Side-chain recognition between a minibinder and a PIN domain-containing protein

The target is a PIN domain-containing protein, possibly a single domain of it, with the sequence: MRFLLDTHAFLWFVLNDTRLSREALGLISDPKNDLLISPASYWEIAIKVSLGKYEIPSSFQSWIEHQISINNFEILPIRIAHAAKVATLSFHHRDPFDRLLAAQALSEQIPIISADRKLDLYSIERKW

The starting design is a helical minibinder of 63 residues: SVDEKKAVRKAHLVFRSGPPGALSPEERAFLERFLRGVRTIDVTPEDMADLKAFLDRYYRRQQ

Predicted complex (target, then binder):
């Protein structure tokens, strides 16, 4: 089954952070599941690194590529249809990265692994 | 046997969610060191082979 990781779910998983729920950990770790990461997520991370909010032990590019590769995550490209969905999306979020993730999940009809209960205000299946 | 492509995901699960006492102190130390290496890009092909061997033994004894 395919699942979209939100930015925090991705970070908390790769950092082995206990804020990742047990259900999310089980879904991400299940070999039957394909885990998708959006460019919106690593773009958001890059911005936070540039602002000094995150510290990464190596270059940003090397670190992101390593985490995606070693965890066998798949990149879900941003398509025009995803951007078009953002244009009609209700304003339950103001953060453009969260809005794009919601739009991708809706457009691709896949569940999202996220602690963000605001996603329940869309027709998205949220796992946490 | 554990799919090597997804072995690191399984390492996170075993480290965080295994039953109490399922890991010896040595096994827990191995996983902790391994996952620290993943976070800091300090993982060799030998480390991956060691993880796979560990996971194969772990899941075999869960049966």
């Amino acid at each position: 089954m395919r699942f979209l990781l939100d930015t925090h779910a991705f970070l908390w998983f790769v950092l082995n952070d206990t804020r990742l729920s047990r259900e999310a950990l089980g879904l991400i770790s299940d070999p039957k599941n394909d885990l998708l990461i959006s460019p919106a997520s690593y773009w958001e991370i890059a911005i936070k690194v540039s602002l000094g909010k995150y510290e990464i032990p190596s270059s940003f590019q090397s670190w992101i590529e390593h985490q995606i590769s070693i965890n066998n995550f798949e990149i879900l490209p941003i398509r025009i249809a995803h951007a078009a969905k953002v244009a009609t999306l209700s304003f339950h979020h103001r953060d453009p990265f969260d809005r794009l993730l919601a739009a991708q999940a809706l457009s691709e009809q896949i569940p999202i692994i996220s602690a963000d209960r605001k996603l329940d205000l869309y027709s998205i299946e949220r796992k946490w | 046997s554990v799919d090597e492509k997804k072995a690191v995901r399984k390492a996170h699960l075993v480290f965080r969610s295994g039953p109490p006492g399922a890991l010896s102190p040595e096994e827990r130390a191995f996983l902790e060191r391994f996952l620290r290496g993943v976070r800091t890009i300090d993982v060799t092909p030998e480390d991956m082979a060691d993880l796979k061997a560990f996971l194969d033994r772990y899941y075999r004894r869960q049966q």

The site is largely helical and has two parts. The binder's first helix lies along target residues Phe13, Asn16, Leu25, Ser29 and Pro31, where binder Arg9, His12 and Arg16 form hydrogen bonds to the target's main chain. The end of the binder's second helix and the following loop meet target Leu15, Trp63, His66 and Ile70.

Every structure and effect described here is predicted, and none rests on a measurement. Each round alters the best design so far, called the parent, and substitutions are carried forward only when they improve on it.

Round 1 makes I41G, in the loop after the second helix, and predicted binding is essentially unchanged. Isoleucine rests against target Ser62, Trp63 and His66, whereas glycine only grazes His66. The contacts do not explain why losing this packing costs so little. The starting design remains the parent.

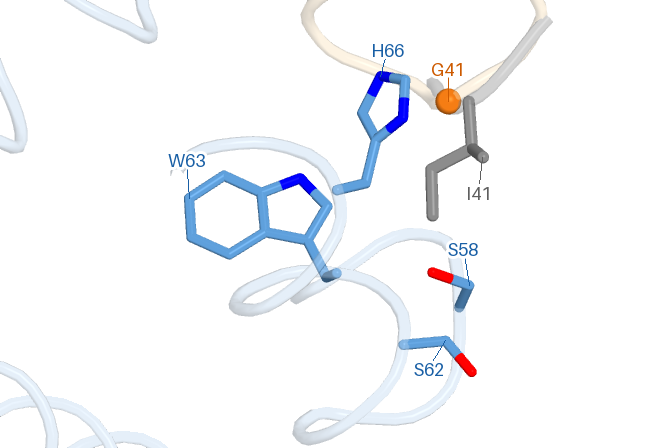
I41G beside target Ser62, Trp63 and His66, with the old side chain in gray, the new in orange and target residues in blue. Only one of the repeated predictions is pictured each time, with dashes for its possible hydrogen bonds; a bond that most other predictions lack is treated as absent in the text.

Round 2 places L13S in the first helix, and predicted binding stays about the same. Leucine lies against target Leu25 and Ser29, which the smaller serine scarcely reaches, and the contacts of binder Arg9 and His12 shift a little. A large hydrophobic side chain appears dispensable here, but serine is not adopted.

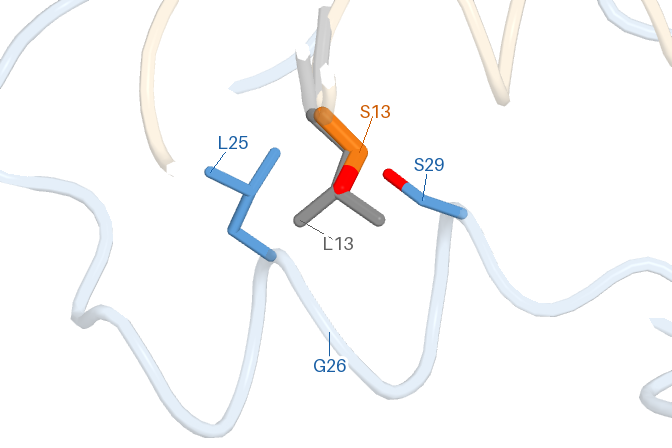
L13S beside target Leu25, Gly26 and Ser29.

In round 3, the first-helix substitution R16K is predicted to bind more weakly. Both side chains contact target Asn16 and Leu25, but arginine hydrogen-bonds to the backbone of target Asp17 and Leu20, and lysine only to that of Asp17. Binder His12 also loses its bond to target Phe13 and its contact with Val14. Since the charge is conserved, the difference probably lies in arginine's broad guanidinium group, which can serve several carbonyls at once.

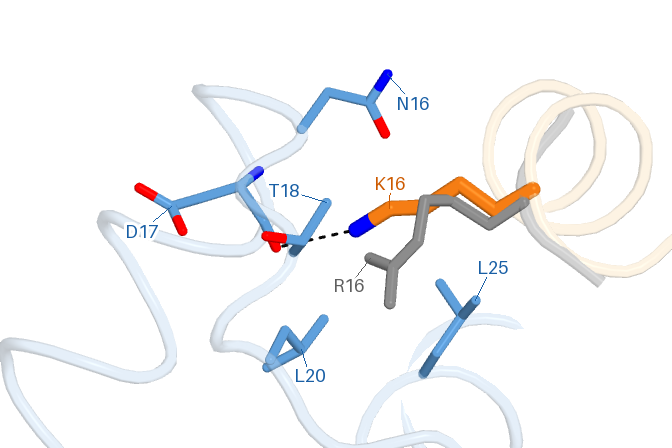
R16K among target Asn16, Asp17, Leu20 and Leu25.

Round 4 introduces K6D, early in the first helix, and predicted binding is improved. Lysine forms a salt bridge with target Asp34 and hydrogen bonds to the backbone of Pro31 and Asn33. Aspartate retains only the packing against Pro31, while binder Arg9 gains contact with target Asn71 and gives up others. These changes offer no clear reason for the gain, although exposed salt bridges are often worth little in competition with water. The K6D design becomes the parent.

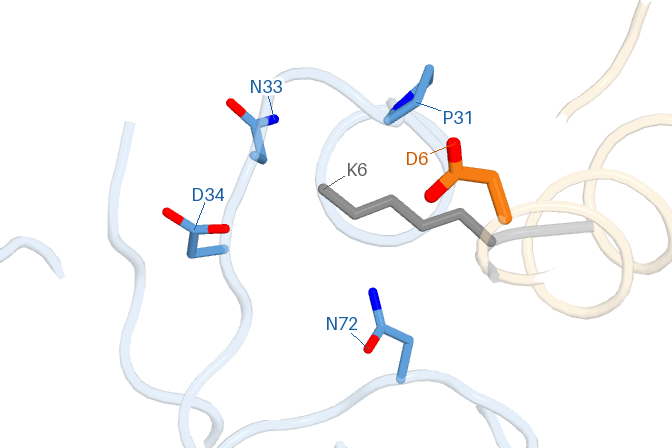
K6D near target Pro31, Asn33 and Asp34.

With R16F in round 5, predicted binding is much weaker. Arginine contacts target Asn16, Thr18 and Leu25 and bonds to the backbone of Asp17 and Leu20, while phenylalanine touches Asn16 alone. The ring has no hydrogen-bond donor, which plausibly makes it a poor partner for this polar loop of the target.

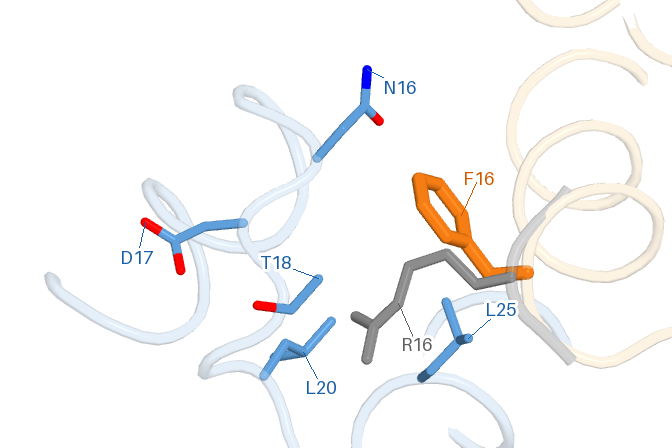
R16F with target Asn16, Asp17, Thr18, Leu20 and Leu25.

Round 6 combines L13V + F15A in the first helix, and predicted binding is greatly reduced. Valine preserves leucine's contacts with target Leu25 and Ser29, but alanine loses the contact that phenylalanine makes with target Asn16. The missing ring may be responsible, or the β-branched valine may sit poorly in the helix. The pair does not separate these possibilities.

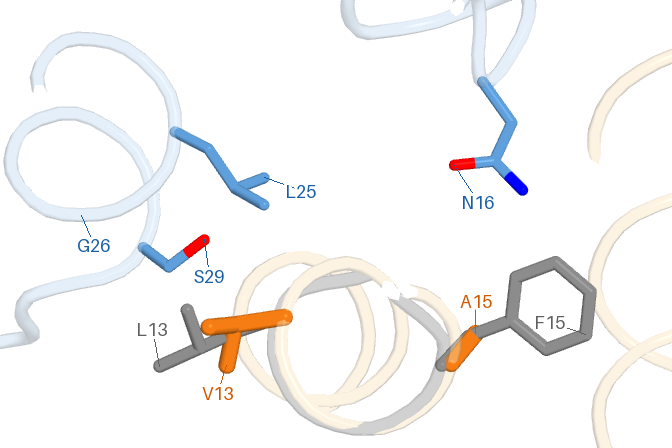
L13V + F15A beside target Asn16, Leu25 and Ser29.

In round 7, R9Q + S17V, both in the first helix, gives a design predicted to bind far more weakly. In the parent, binder Arg9 lies against target Phe13 and Phe73 and bonds to the backbone of Ile28, Asn33 and Asn71, while binder Ser17 merely brushes target Arg22 and Leu25. The variant cannot be placed reliably on the target, so its contacts are unknown. Loss of the deeply engaged arginine is the likelier cause, though it is not isolated.

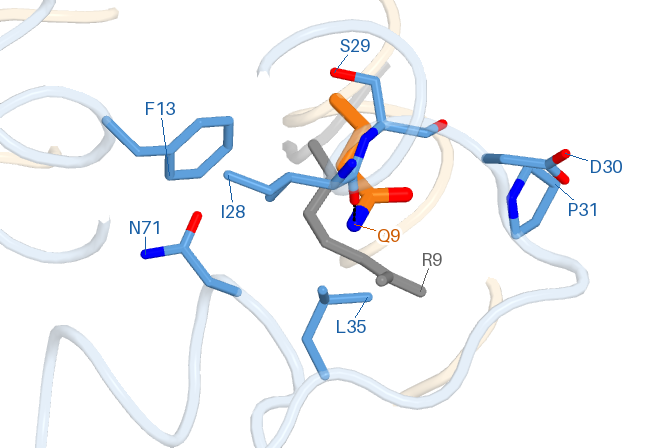
R9Q among target Phe13, Ile28, Ser29 and Asn71.

Round 8 joins R16F + I41G, and predicted binding is again much weaker. Binder Phe16 keeps only the contact with target Asn16, and binder Gly41 gives up nearly all the packing around target Trp63. R16F alone causes a large loss in this same parent, so it suffices to explain the result, and any added cost of glycine is unclear.

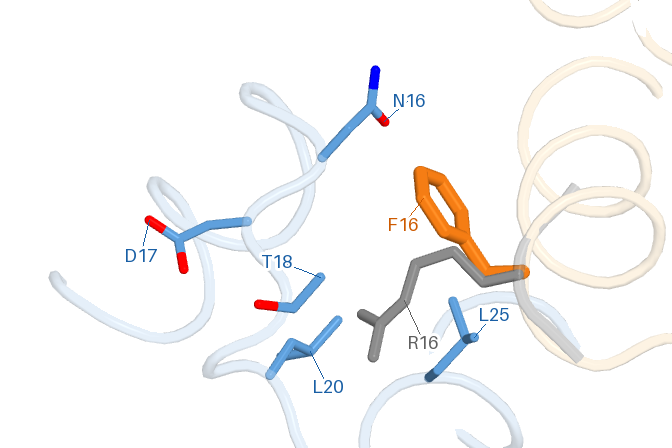
R16F beside target Asn16, Asp17, Leu20 and Leu25.

Round 9 pairs L13G + R39Q, in the first and second helices respectively, and the design is predicted to bind more tightly. Glycine trades leucine's packing for a hydrogen bond from its own backbone to target Ser29. Glutamine keeps arginine's contact with target Leu15 and the main-chain bond to Trp63, and adds a hydrogen bond to the backbone of Leu15. Binder Arg9 meanwhile exchanges its bond to the backbone of target Asn71 for one to Asp30. A closer approach of the helix or a well-placed neutral amide could account for the gain. Both substitutions enter the parent.

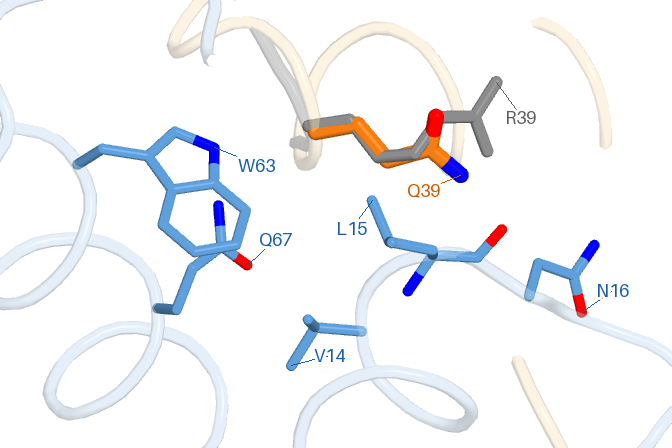
R39Q near target Val14, Leu15, Trp63 and Gln67.

Round 10 applies I41G to the new parent, and predicted binding is reduced. The loop again loses its packing against target Ser62, Trp63 and His66, but now other contacts go too: binder Val38 loses its backbone bond to target His66, binder Thr40 leaves target Pro57, and binder His12 loses its bond to target Phe13. The contrast with round 1 suggests that the value of this isoleucine depends on the rest of the interface.

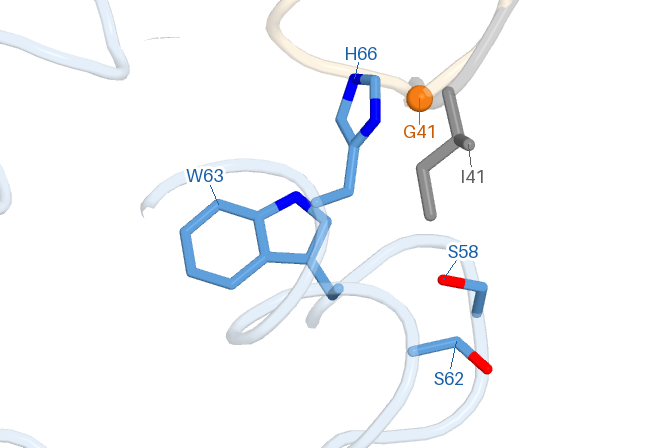
I41G with target Ser58, Ser62, Trp63 and His66.

In round 11, R9N + F15I in the first helix leaves predicted binding greatly reduced. The parent's Arg9 bonds to the backbone of target Ile28, Asp30 and Asn33, and the parent's Phe15 rests on target Asn16. No dependable arrangement of the complex emerges for the variant. Asparagine is probably too short to stand in for arginine, in keeping with round 7, but removal of the aromatic ring may also contribute.

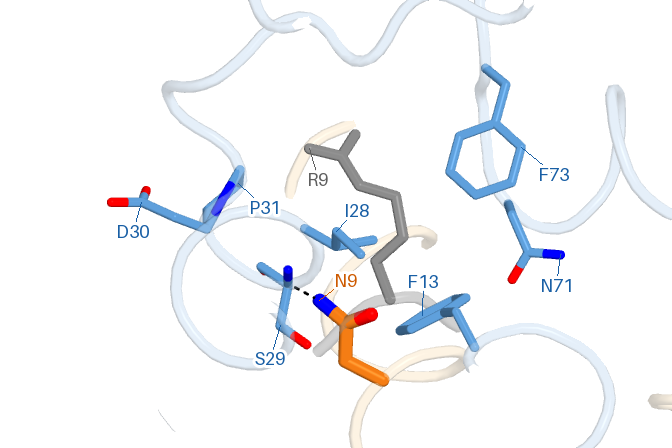
R9N among target Phe13, Ile28, Asp30 and Phe73.

Round 12 makes H12M, in the middle of the first helix, and predicted binding is weaker. Methionine lies against target Phe13 and Asn16 as histidine does, but cannot donate the hydrogen bond to the Phe13 backbone. Binder Arg16 also loses its bond to target Leu20 and gains one to Asn16. The compact, polar imidazole seems to fit better than a flexible nonpolar chain.

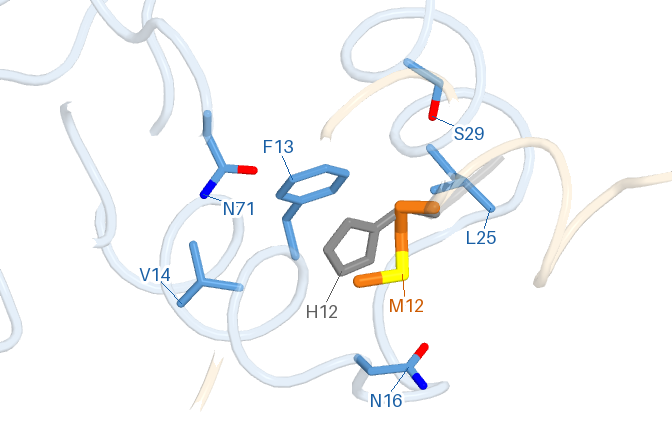
H12M beside target Phe13, Val14 and Asn16.

With H12R + T40A in round 13, the design is predicted to bind much more weakly. Arginine replaces histidine's bond to target Phe13 with bonds to Asn16 and the backbone of Val14. Alanine, at the end of the second helix, loses threonine's contact with target Pro57. Binder Phe15 also leaves target Asn16, and binder Gln39 loses its bond to target Leu15. The longer arginine may gain its bonds at its neighbors' expense, although either substitution could cause the loss.

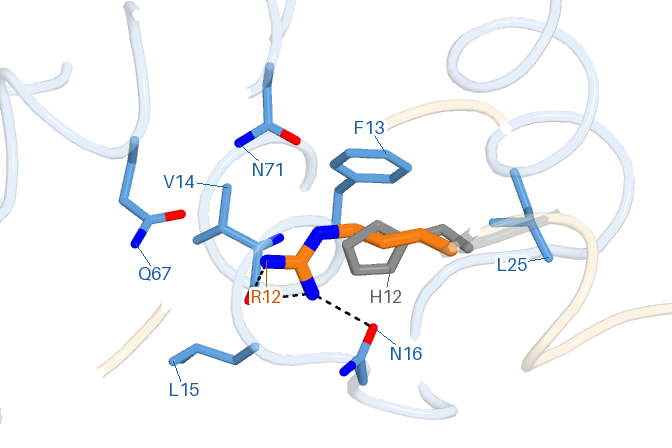
H12R with target Phe13, Val14, Leu15 and Asn16.

Round 14 puts S17E at the end of the first helix, and predicted binding is effectively unchanged. Serine hardly reaches target Arg22 and Leu25. Glutamate settles against Leu25 but forms no salt bridge with Arg22, despite their opposite charges. The position appears peripheral, and the parent is retained.

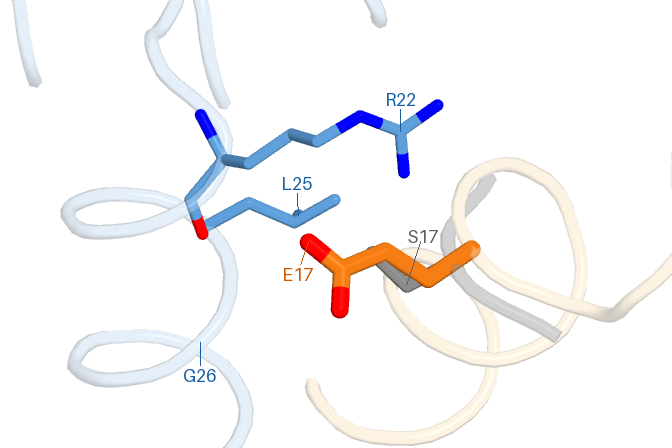
S17E near target Arg22, Leu25 and Gly26.

Round 15 brings K10L + S17A into the first helix, and predicted binding is stronger. Leucine contacts target Pro31 as lysine does, and alanine remains at the fringe of target Arg22 and Leu25. Binder Arg16 gains a bond to target Asn16 and loses the one to Leu20, while binder His12 loses its bond to target Phe13, so neither lost bond seems indispensable. Leucine may better match the nonpolar proline ring, or alanine may steady the helix, but the contacts do not decide the matter. Both are carried forward.

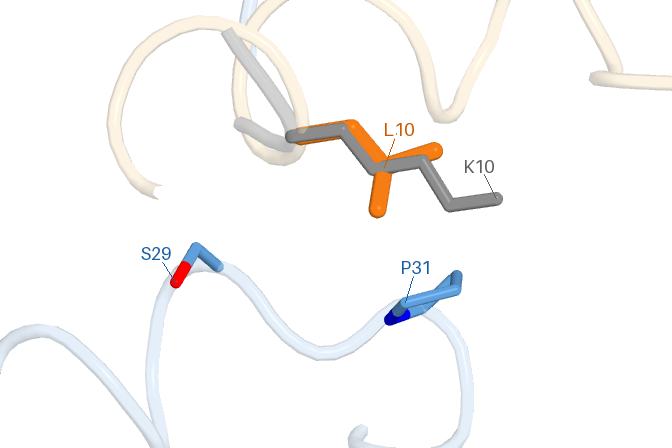
K10L beside target Ser29 and Pro31.

In round 16, L10M leaves predicted binding about the same. Methionine takes over the contact with target Pro31, with small rearrangements around binder Arg9. Either hydrophobic side chain appears able to cover the proline, and leucine stays in the parent.

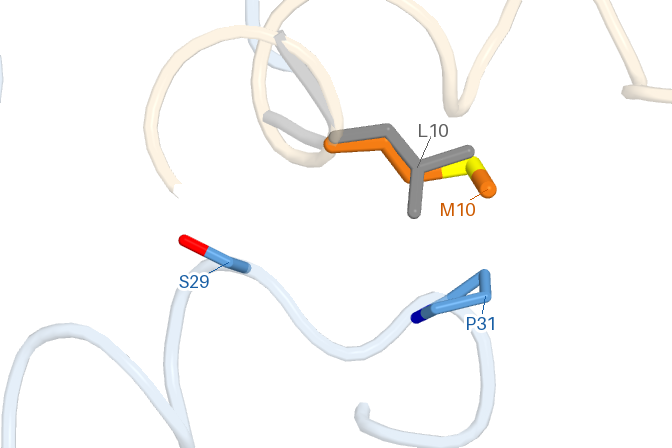
L10M beside target Ser29 and Pro31.

Round 17 makes R16W, and predicted binding is reduced. In this parent, arginine bonds to target Asn16 and to the backbone of Trp12, Phe13 and Asp17. Tryptophan preserves the packing against target Asn16 and Leu25 but none of those bonds. As with lysine and phenylalanine, the likely deficit is the guanidinium's spread of donors.

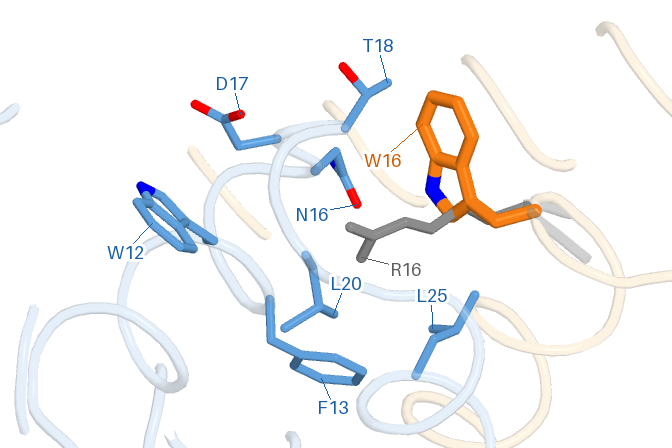
R16W among target Trp12, Phe13, Asn16, Asp17 and Leu25.

The best design overall comes from round 15 and carries K6D + K10L + L13G + S17A + R39Q. It is predicted to bind much more tightly than the starting design, through a confidently modelled interface.

Its sequence is: SVDEKDAVRLAHGVFRAGPPGALSPEERAFLERFLRGVQTIDVTPEDMADLKAFLDRYYRRQQ

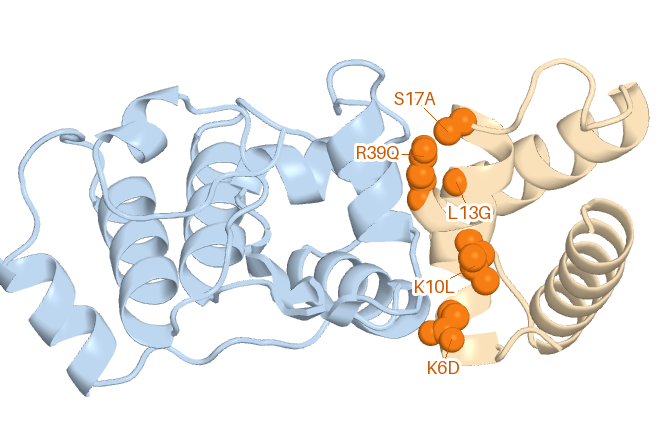
The final complex, with the target in pale blue, the binder in pale orange and side chains that differ from the start as orange spheres.

The predictions favor a binder that reaches this target's exposed backbone with two arginines on one face of a helix. Binder Arg9 lies against target Phe13, Leu35 and Phe73 and bonds to the main chain of Ile28, Asp30 and Asn33, while binder Arg16 engages the stretch from target Trp12 to Asp17. The evidence is direct for position 16 and comes only from paired substitutions for position 9. Between them, histidine is preferred at position 12. In the other part of the site, the favored arrangement sets binder Val8, Val38 and Val43 against target Ile70, binder Ile41 against target Trp63 and His66, and binder Thr40 against target Pro57.

Around these anchors, the predictions favor aspartate over lysine at binder position 6, glycine at 13 together with glutamine at 39, and leucine or methionine at 10 together with alanine at 17. They disfavor lysine or aromatic rings at 16, methionine at 12 and, in the improved interface, glycine at 41. They also argue against the pairs that shorten binder Arg9, remove binder Phe15, or combine arginine at 12 with alanine at 40.